# Editing a nanobody against a PilZ domain-containing protein

The target is a PilZ domain-containing protein from unclassified Nitrospira, possibly a single domain of it: MEVTVEHRKHQRYLVRFKSILSTDGVRLETGLVLDLSLGGCRLMSAIHVAPGIPIEIHIRPDQHSPIYIPSAVVCWIGGSAFGVQFKELPELETTTLTRLLWTLRS

The starting binder is a nanobody, numbered sequentially along its chain: EVQLVESGGGLVQAGGSLRLSCAASGSNFRFSEGRWYRQAPGKQRELVASISSGGNIEYVDSVKGRFTISRDNAENTLYLQMNSLKPEDTAVYYCWDEGGRNSLYPYWGQGTQVTVSS

Here is the predicted structure of the unmutated complex.
């Protein structure tokens, strides 16, 4: 069987993971991850953001190691929710995220 | 409160060795998952090695076979043994822990400089 892979978009999983967010590497705000993929996530937080700004994220899943996203960019804002795209993740961070997403399969 | 304090960094010639230590304090805190990160000038901070609470160990490919992470639970101390050092290993090395039950935030050490000269 041959599978043609169109990898423009990653599978997104609905979640409710606590997170810690920062736009300046110093001030930390809490947030909630509402969906998650290899390429990005949707977050709810009171943190002040605008499209195009960089953001770093610690995702704290229940019963799994925290995942540190050192570099992501805010893509859109809607009310208190916003979407981010992860910049190219370092090797171990990618591995950890991939394992977490495997556990989220229905 | 919990403090993470790194030590053991310094200047060393290529091929040399250093052992980094990270001491954690706090009566309600133990390393559950210990990590070493590093950040070279102009680069993003990257995970170098981790040891989970269950003892699972992972390394970035560039350090496999040269670096060894370990944890001494009795002394509440995390170590990184760095052998066969290369100029590419030059960075500030950070100890990290996910945070205890009484903390909302992860703990970072302040970092220790490792410089590998050719």
């Amino acid at each position: 069987m041959e599978v043609t892979v169109e990898h423009r978009k990653h599978q997104r999983y609905l979640v409710r993971f606590k997170s810690i967010l920062s736009t300046d590497g110093v001030r930390l705000e809490t947030g909630l991850v509402l969906d998650l993929s290899l390429g990005g996530c949707r977050l709810m937080s009171a943190i002040h953001v605008a499209p195009g700004i960089p953001i770093e994220i610690h995702i704290r899943p229940d019963q799994h190691s925290p995942i540190y996203i050192p570099s992501a960019v805010v893509c859109w804002i809607g009310g208190s929710a916003f979407g981010v795209q992860f910049k190219e993740l370092p090797e171990l961070e990618t591995t950890t995220l991939t394992r977490l997403l495997w556990t989220l399969r229905s | 409160e919990v403090q993470l304090v790194e030590s053991g960094g310094g200047l060393v010639q290529a091929g040399g060795s250093l052992r980094l230590s990270c001491a954690a304090s706090g009566s309600n805190f133990r390393f559950s998952e210990g990590r070493w990160y590093r950040q070279a000038p102009g680069k993003q901070r990257e995970l170098v090695a981790s040891i989970s609470s269950g003892g699972n160990i992972e390394y970035v490919d560039s350090v496999k076979g040269r670096f060894t992470i370990s944890r001494d639970n009795a002394e509440n101390t995390l170590y990184l043994q760095m052998n066969s050092l290369k100029p590419e290993d030059t960075a500030v090395y950070y100890c990290w822990d996910e945070g205890g039950r009484n903390s909302l935030y992860p703990y970072w050490g302040q970092g220790t400089q490792v410089t590998v000269s050719s």

Every structure and every verdict on binding here comes from computation rather than measurement.

1. Is the binder predicted to be worse after W96R and E98R than the running best, here the starting design? Yes, far worse. Both residues lie in CDR3 and originally rest against the target's P66, with E98 also making a backbone hydrogen bond to the target's R60. With the two arginines, the variant has no reliable placement on the target. Added positive charge near R60 may be repelled, and a nonpolar surface is lost beside P66, but neither edit can be blamed separately.

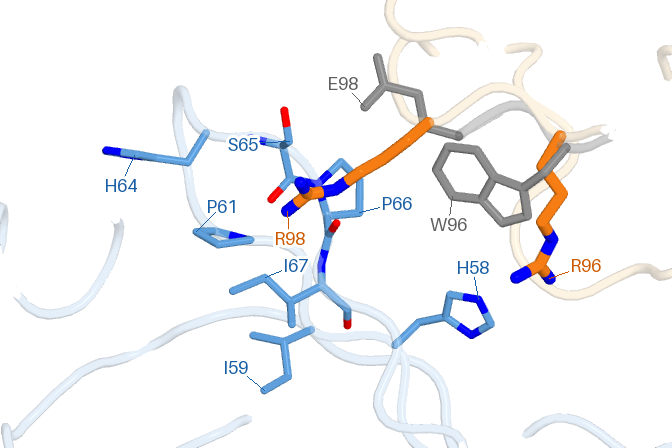
W96R and E98R laid onto the earlier design's pose near target H58, S65 and P66, with old side chains gray, new ones orange and target residues blue. In every panel, a dashed line is a polar contact in that particular model; a bond that most other predictions lack is treated as absent in the text.

2. Would Y105F with P106M change predicted binding relative to the running best? No, it is essentially the same. In CDR3, Y105 lies against the target's I20 and L28, and P106 against its H58. Afterwards F105 only grazes L28, and M106 finds no lasting partner. The thinner contacts do not explain the level result, and neither edit is kept.

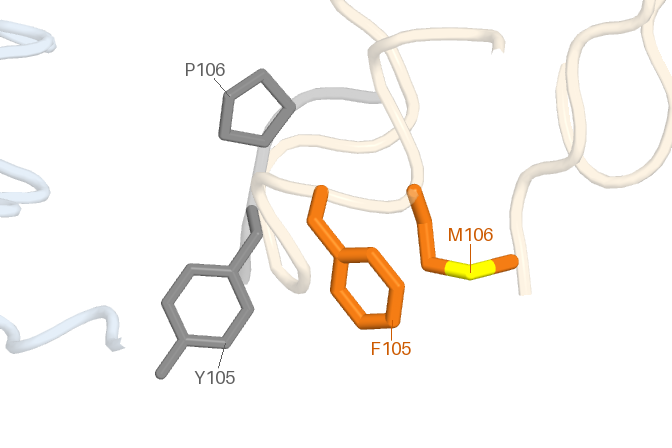
Y105F and P106M, with the old binder laid onto the new pose and no target residue close enough to draw.

3. Relative to the running best, is the R101N variant predicted to be tighter or looser? Looser. The edit removes a positive charge from CDR3, but neither arginine nor asparagine holds a steady contact with the target, so the contacts leave the loss unexplained.

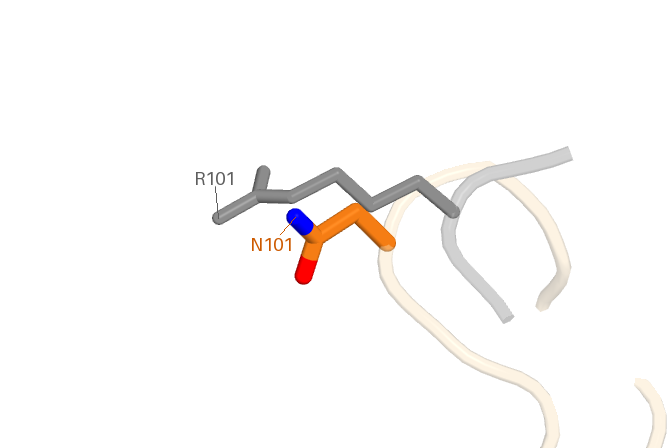
R101N, with no target residue near enough to be drawn.

4. Can E33D be regarded as beneficial for engaging the target? No, it is predicted to be detrimental. This CDR1 residue hydrogen-bonds to the target's loop residue S65 both before and after it is shortened by one carbon, and the binder's E98 even gains a salt bridge to the target's R60. These contacts do not account for the decline, and E33 stays.

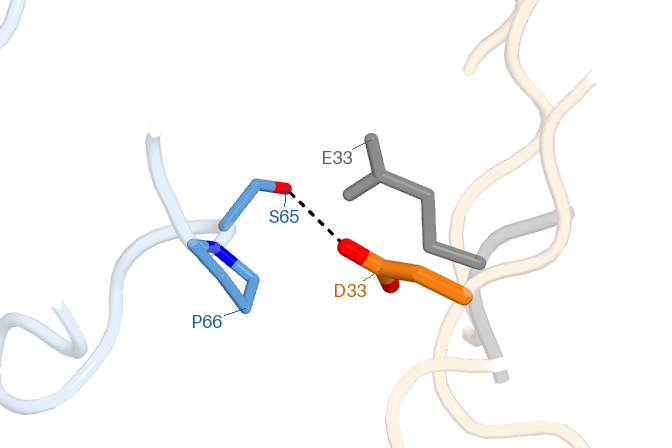
E33D beside target S65 and P66.

5. What happens to binding when the binder carries Y105D? It is predicted to deteriorate sharply. The tyrosine covers the target's I20 and L28, whereas the aspartate variant cannot be placed with confidence. A small charged side chain gives up water at a high cost, and these two hydrocarbon side chains probably offer it nothing in return.

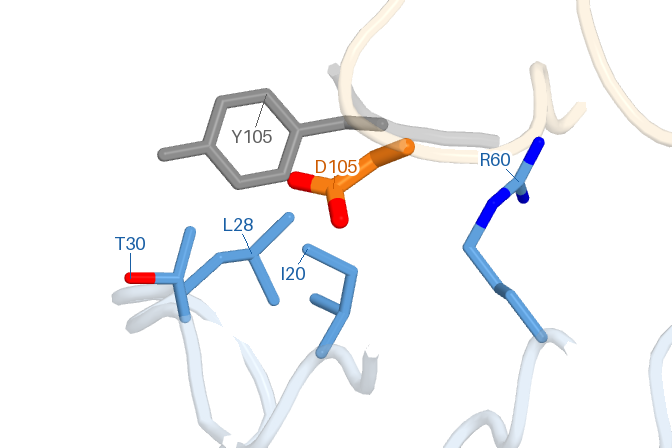
Y105D laid onto the earlier design's pose near target I20, L28, T30 and R60.

6. Does P106D make a worse binder than the running best? Yes, a much worse one in the prediction. The proline ring sits against H58 on a target strand, and with aspartate no dependable arrangement of the complex emerges. Since methionine was tolerated here alongside Y105F, the likelier trouble is a charge next to the target's nonpolar I20 and L28, rather than the loss of proline alone.

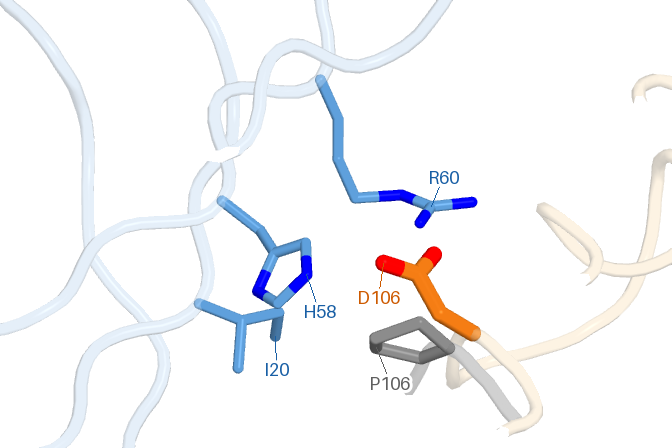
P106D laid onto the earlier design's pose near target I20, H58 and R60.

7. Would R35Y leave the binder holding the target any differently from the running best? Yes, it is expected to bind far more weakly. R35, in CDR1, hydrogen-bonds to the backbone of the target's P66, and the tyrosine variant has no trustworthy binding position. Arginine offers several hydrogen-bond donors at the end of a flexible arm, and a rigid ring with one hydroxyl probably cannot meet the same carbonyl.

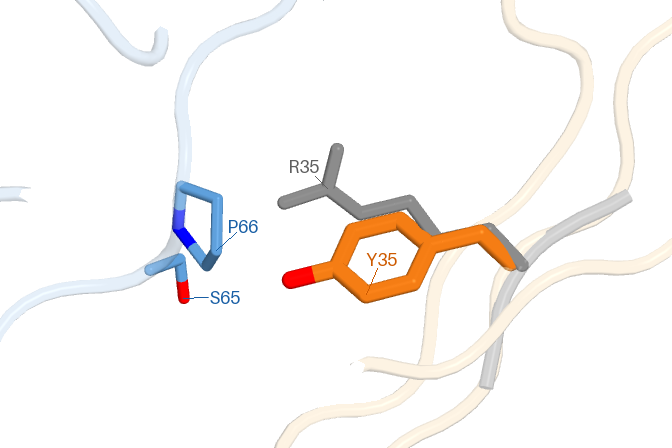
R35Y laid onto the earlier design's pose beside target S65 and P66.

8. Is the G99Y variant modelled as a tighter or a looser binder than the running best? Far looser. The binder's G99 has no steady target contact, yet tyrosine there leaves the complex without a convincing arrangement. Lost contacts cannot explain this. Glycine may allow a bend in CDR3 that other residues make less easily.

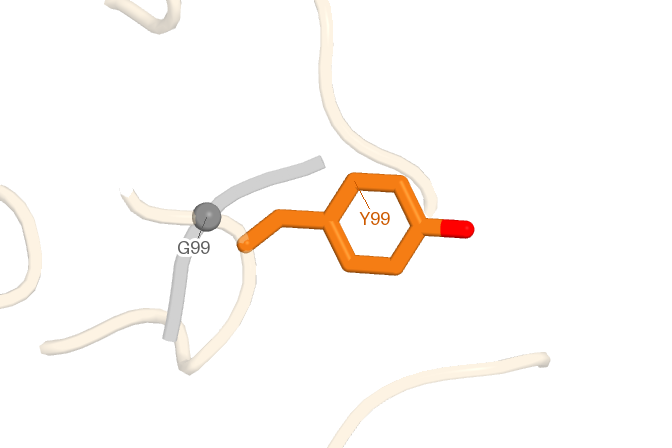
G99Y laid onto the earlier design's pose, with no target residue close enough to draw.

9. Does Y105I count as beneficial for engagement of the target? Yes, it is predicted to help. Tyrosine touches the target's I20 and L28, while isoleucine settles against L28 alone, so the gain does not come from wider contact. Taken with the aspartate and phenylalanine variants, it suggests that a compact, nonpolar side chain suits this patch. The variant becomes the running best.

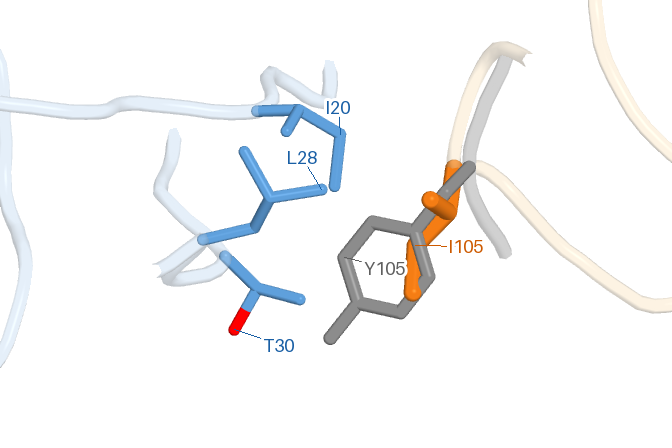
Y105I near target I20, L28 and T30.

10. What becomes of binding when W96L and R101N are added? It is predicted to improve. In the running best, W96 hydrogen-bonds to the target's H58 and leans on its P66, whereas L96 only brushes H58. Position 101 remains out of steady contact. The binder's E98 now hydrogen-bonds to H58 and exchanges its backbone hydrogen bond with the target's R60 for a salt bridge. The binder's E33 comes against P66, and its L104 leaves the target's K18 and I20. The smaller leucine may give E98 room to reach H58. R101N alone hurt the starting design, which points toward W96L, but that edit is never tried by itself. Both edits pass into the new running best.

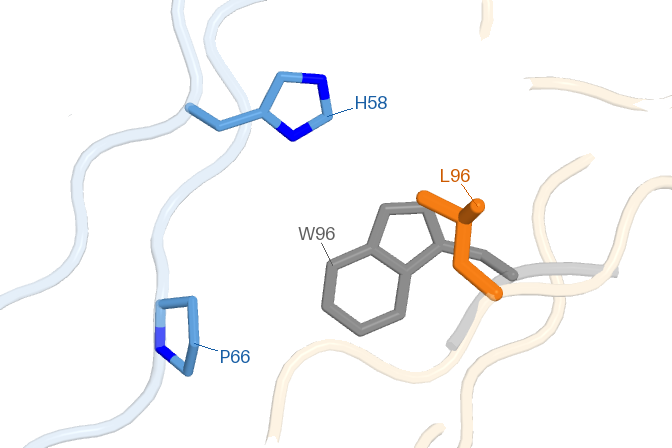
W96L beside target H58 and P66.

11. Is the binder worse after G99P than the running best? Yes, it is predicted to bind worse. Where glycine made no lasting contact, proline skims the target's R60, and the binder's E33 loses touch with the target's P66. As with tyrosine, the result fits the idea that CDR3 needs glycine's backbone freedom next to E98.

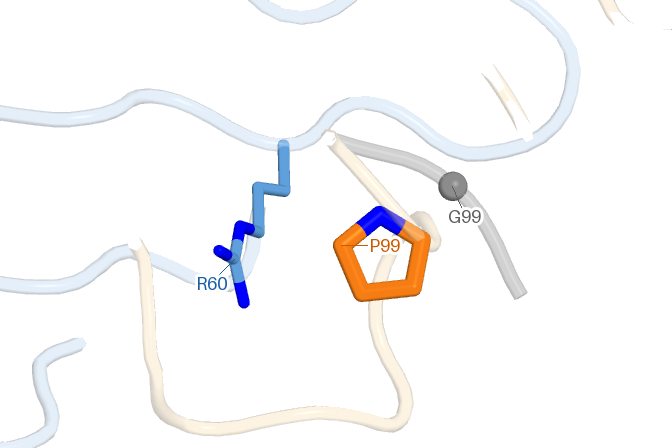
G99P near target R60.

12. Would P106N alter how strongly the binder is expected to bind? Yes, it would bind more weakly. In the running best, P106 nestles among the target's I20, L28 and H58. Asparagine replaces that fit with a hydrogen bond between its backbone and that of L28, something proline's nitrogen cannot donate, and the nanobody repositions. The binder's R45 and Y107 pick up contacts along target residues G25 to R27, but its framework residues Q44, R45 and E46 lose the target's E88, Y68 and P90, respectively. The new contacts apparently do not repay the lost ones.

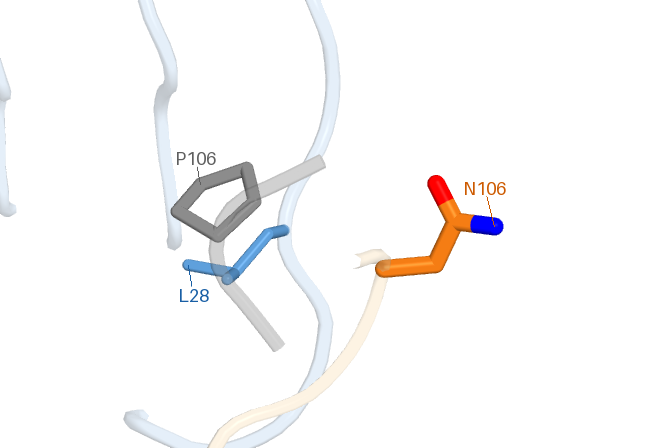
P106N near target L28, with the old binder laid onto the new pose.

13. Against the running best, is the L96Y variant tighter or looser? It is predicted to be much looser. Leucine lightly touches the target's H58, and tyrosine just as lightly touches H58 and P66. Although the binder's L104 gains contact with the target's R60, three others disappear: the hydrogen bonds from binder E98 to target H58 and from binder W108 to target E56, and the contact of binder Y107 with target L28. Size alone is an unlikely cause, since the larger tryptophan was workable. Tyrosine's shape or hydroxyl may unsettle its neighbours.

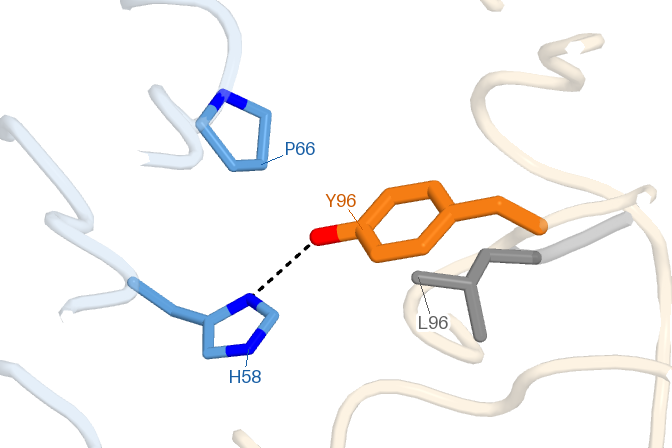
L96Y beside target H58 and P66.

14. Can R35I together with S103Y be considered beneficial? No, the pair is predicted to be highly detrimental. R35 hydrogen-bonds to the backbone of the target's P66, while S103, in CDR3, has no steady partner. The double variant finds no reliable position on the target. Isoleucine's side chain cannot donate that hydrogen bond, which agrees with the R35Y result, though S103Y may contribute too.

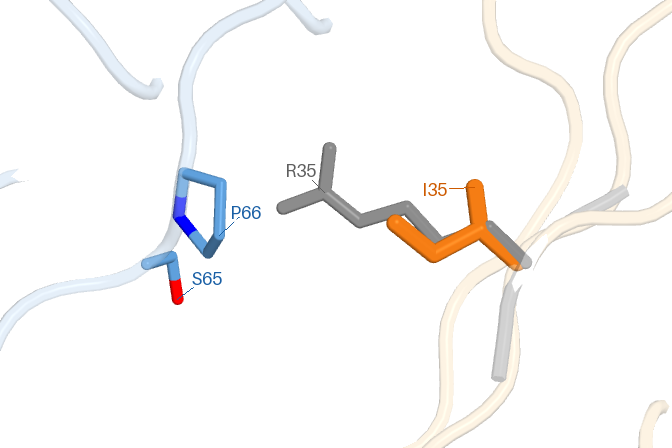
R35I laid onto the earlier design's pose beside target S65 and P66.

15. What happens to binding with I105L? The prediction is that it improves. In the current running best, I105 no longer holds a steady target contact. Leucine lightly meets the target's I20, L28 and R60, while the binder's E33 slips away from the target's P66. Leucine branches one carbon farther from the backbone, which may let it reach the nonpolar patch more easily, although such faint contacts explain the gain only tentatively. This variant is now the running best.

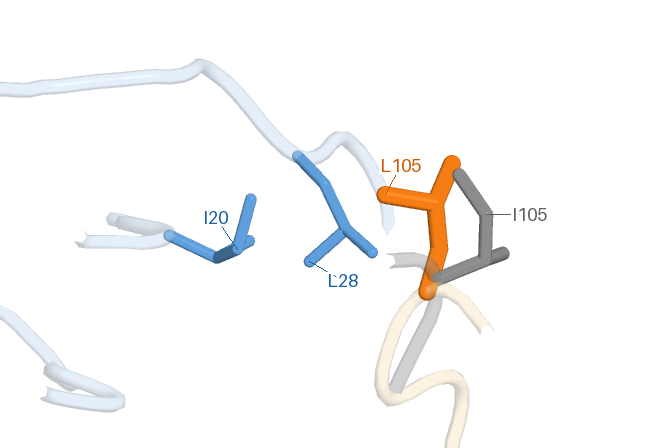
I105L near target I20 and L28.

16. Does R35Y, made in this newer design, give a worse binder than the running best? Yes, it is computed to bind far worse. R35 now lies against the target's P66 as well as hydrogen-bonding to its backbone, and with tyrosine the placement again becomes uncertain. The CDR3 edits do not appear to have lessened the need for this arginine.

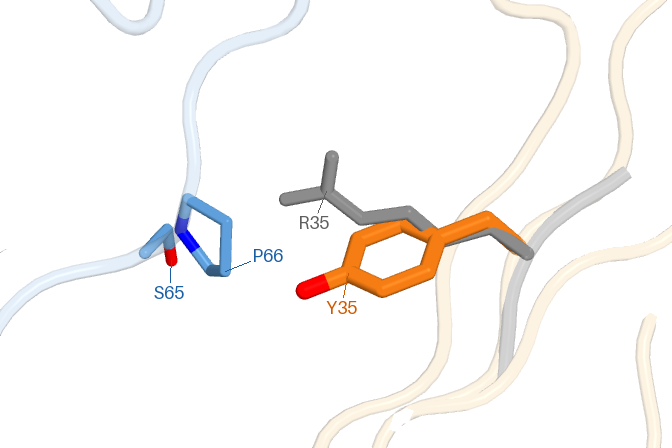
R35Y laid onto the earlier design's pose, with target S65 and P66 drawn.

17. Would L96Y with Y107F leave binding any different from that of the running best? Yes, it is predicted to be far weaker. Beforehand, L96 grazes the target's H58 and Y107, also in CDR3, rests on the target's L28. Afterwards no dependable complex is found. L96Y was already very damaging alone, so it could account for the result, and the value of the hydroxyl on Y107 remains unknown.

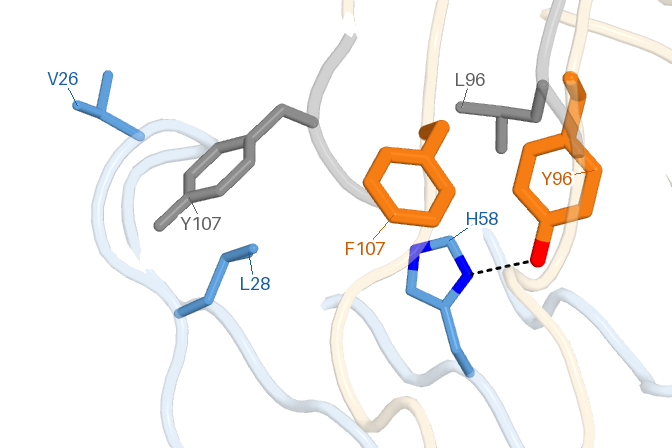
L96Y and Y107F near target V26, L28 and H58.

18. Compared with the running best, is the P106L variant expected to be tighter or looser? Far looser. Like asparagine, leucine gives up proline's fit among the target's I20, L28 and H58 for a backbone-to-backbone hydrogen bond with L28, and the nanobody moves. The binder's R45 gains a hydrogen bond to the backbone of target G25, and its E98 gains contacts with target H58 and R60. However, the binder's Q44, E46 and L47 let go of the target's E88, P90 and E93. A polar and a nonpolar replacement behave similarly, so proline's shape and backbone probably help hold this design in position, though the earlier methionine variant shows that it is not always essential.

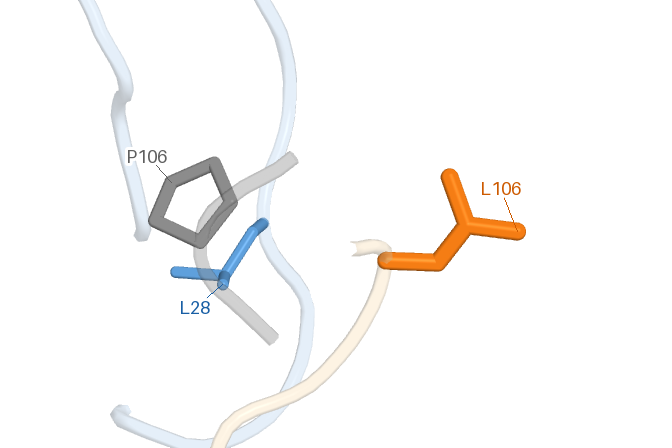
P106L near target L28, with the old binder laid onto the new pose.

19. Is R35L beneficial for engagement of the target? No, it is predicted to be severely detrimental. Arginine both touches the target's P66 and hydrogen-bonds to its backbone, and the leucine variant has no credible placement. Leucine could in principle supply the nonpolar contact, so the result suggests that arginine's reach and polar tip are what matter.

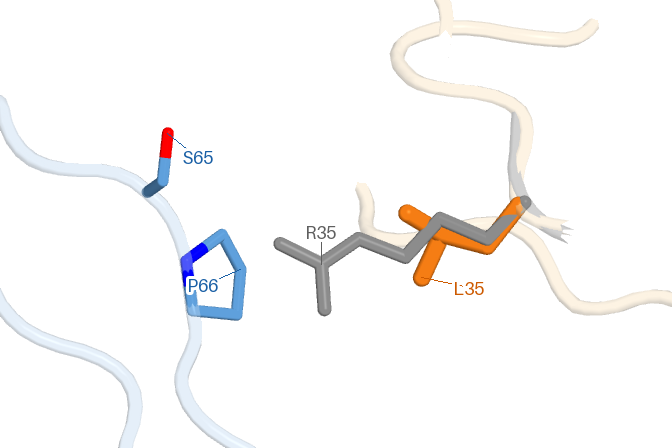
R35L laid onto the earlier design's pose next to target S65 and P66.

The best design overall is variant 15, which differs from the start by W96L, R101N and Y105L. It is predicted to bind far better than the starting design, with a confidently modelled interface.

Its sequence is: EVQLVESGGGLVQAGGSLRLSCAASGSNFRFSEGRWYRQAPGKQRELVASISSGGNIEYVDSVKGRFTISRDNAENTLYLQMNSLKPEDTAVYYCLDEGGNNSLLPYWGQGTQVTVSS

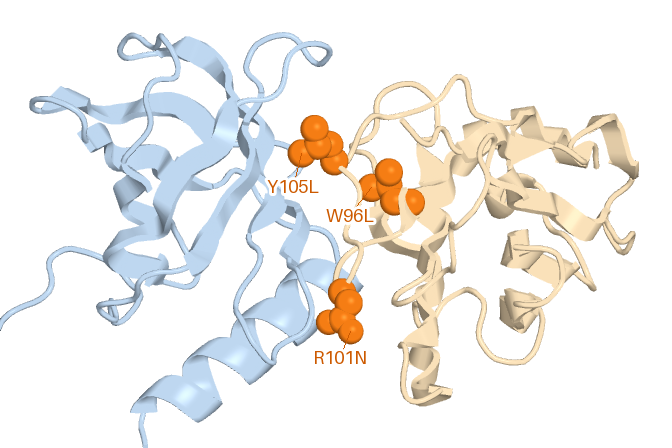
The whole final complex, with the target pale blue, the binder pale orange and the side chains that differ from the start as orange spheres.

Much of the modelled interface rests on binder residues that no variant edits, so their individual worth is untested. Y37, R45 and W108 gather around the target's Y68, and W108 also hydrogen-bonds to its E56. Q44, E46, L47, V60 and D61 meet the target from E88 to E93, and the binder's E58 forms a salt bridge with the target's R99. Both variants that pull the framework away from E88 and P90 are predicted to bind worse.

Among the edited binder positions, the predictions favor arginine at 35 to reach the backbone of target P66, and glutamate over aspartate at 33. Around the target's H58, they favor leucine at 96, tested only alongside N101, with glutamate at 98 as a hydrogen-bond partner and flexible glycine at 99. At the target's I20 and L28, they favor an aliphatic side chain at 105, preferably leucine, followed by proline at 106. They disfavor aspartate at 105 or 106, asparagine or leucine at 106, tyrosine at 96, paired arginines at 96 and 98, and every replacement tried for R35 or G99.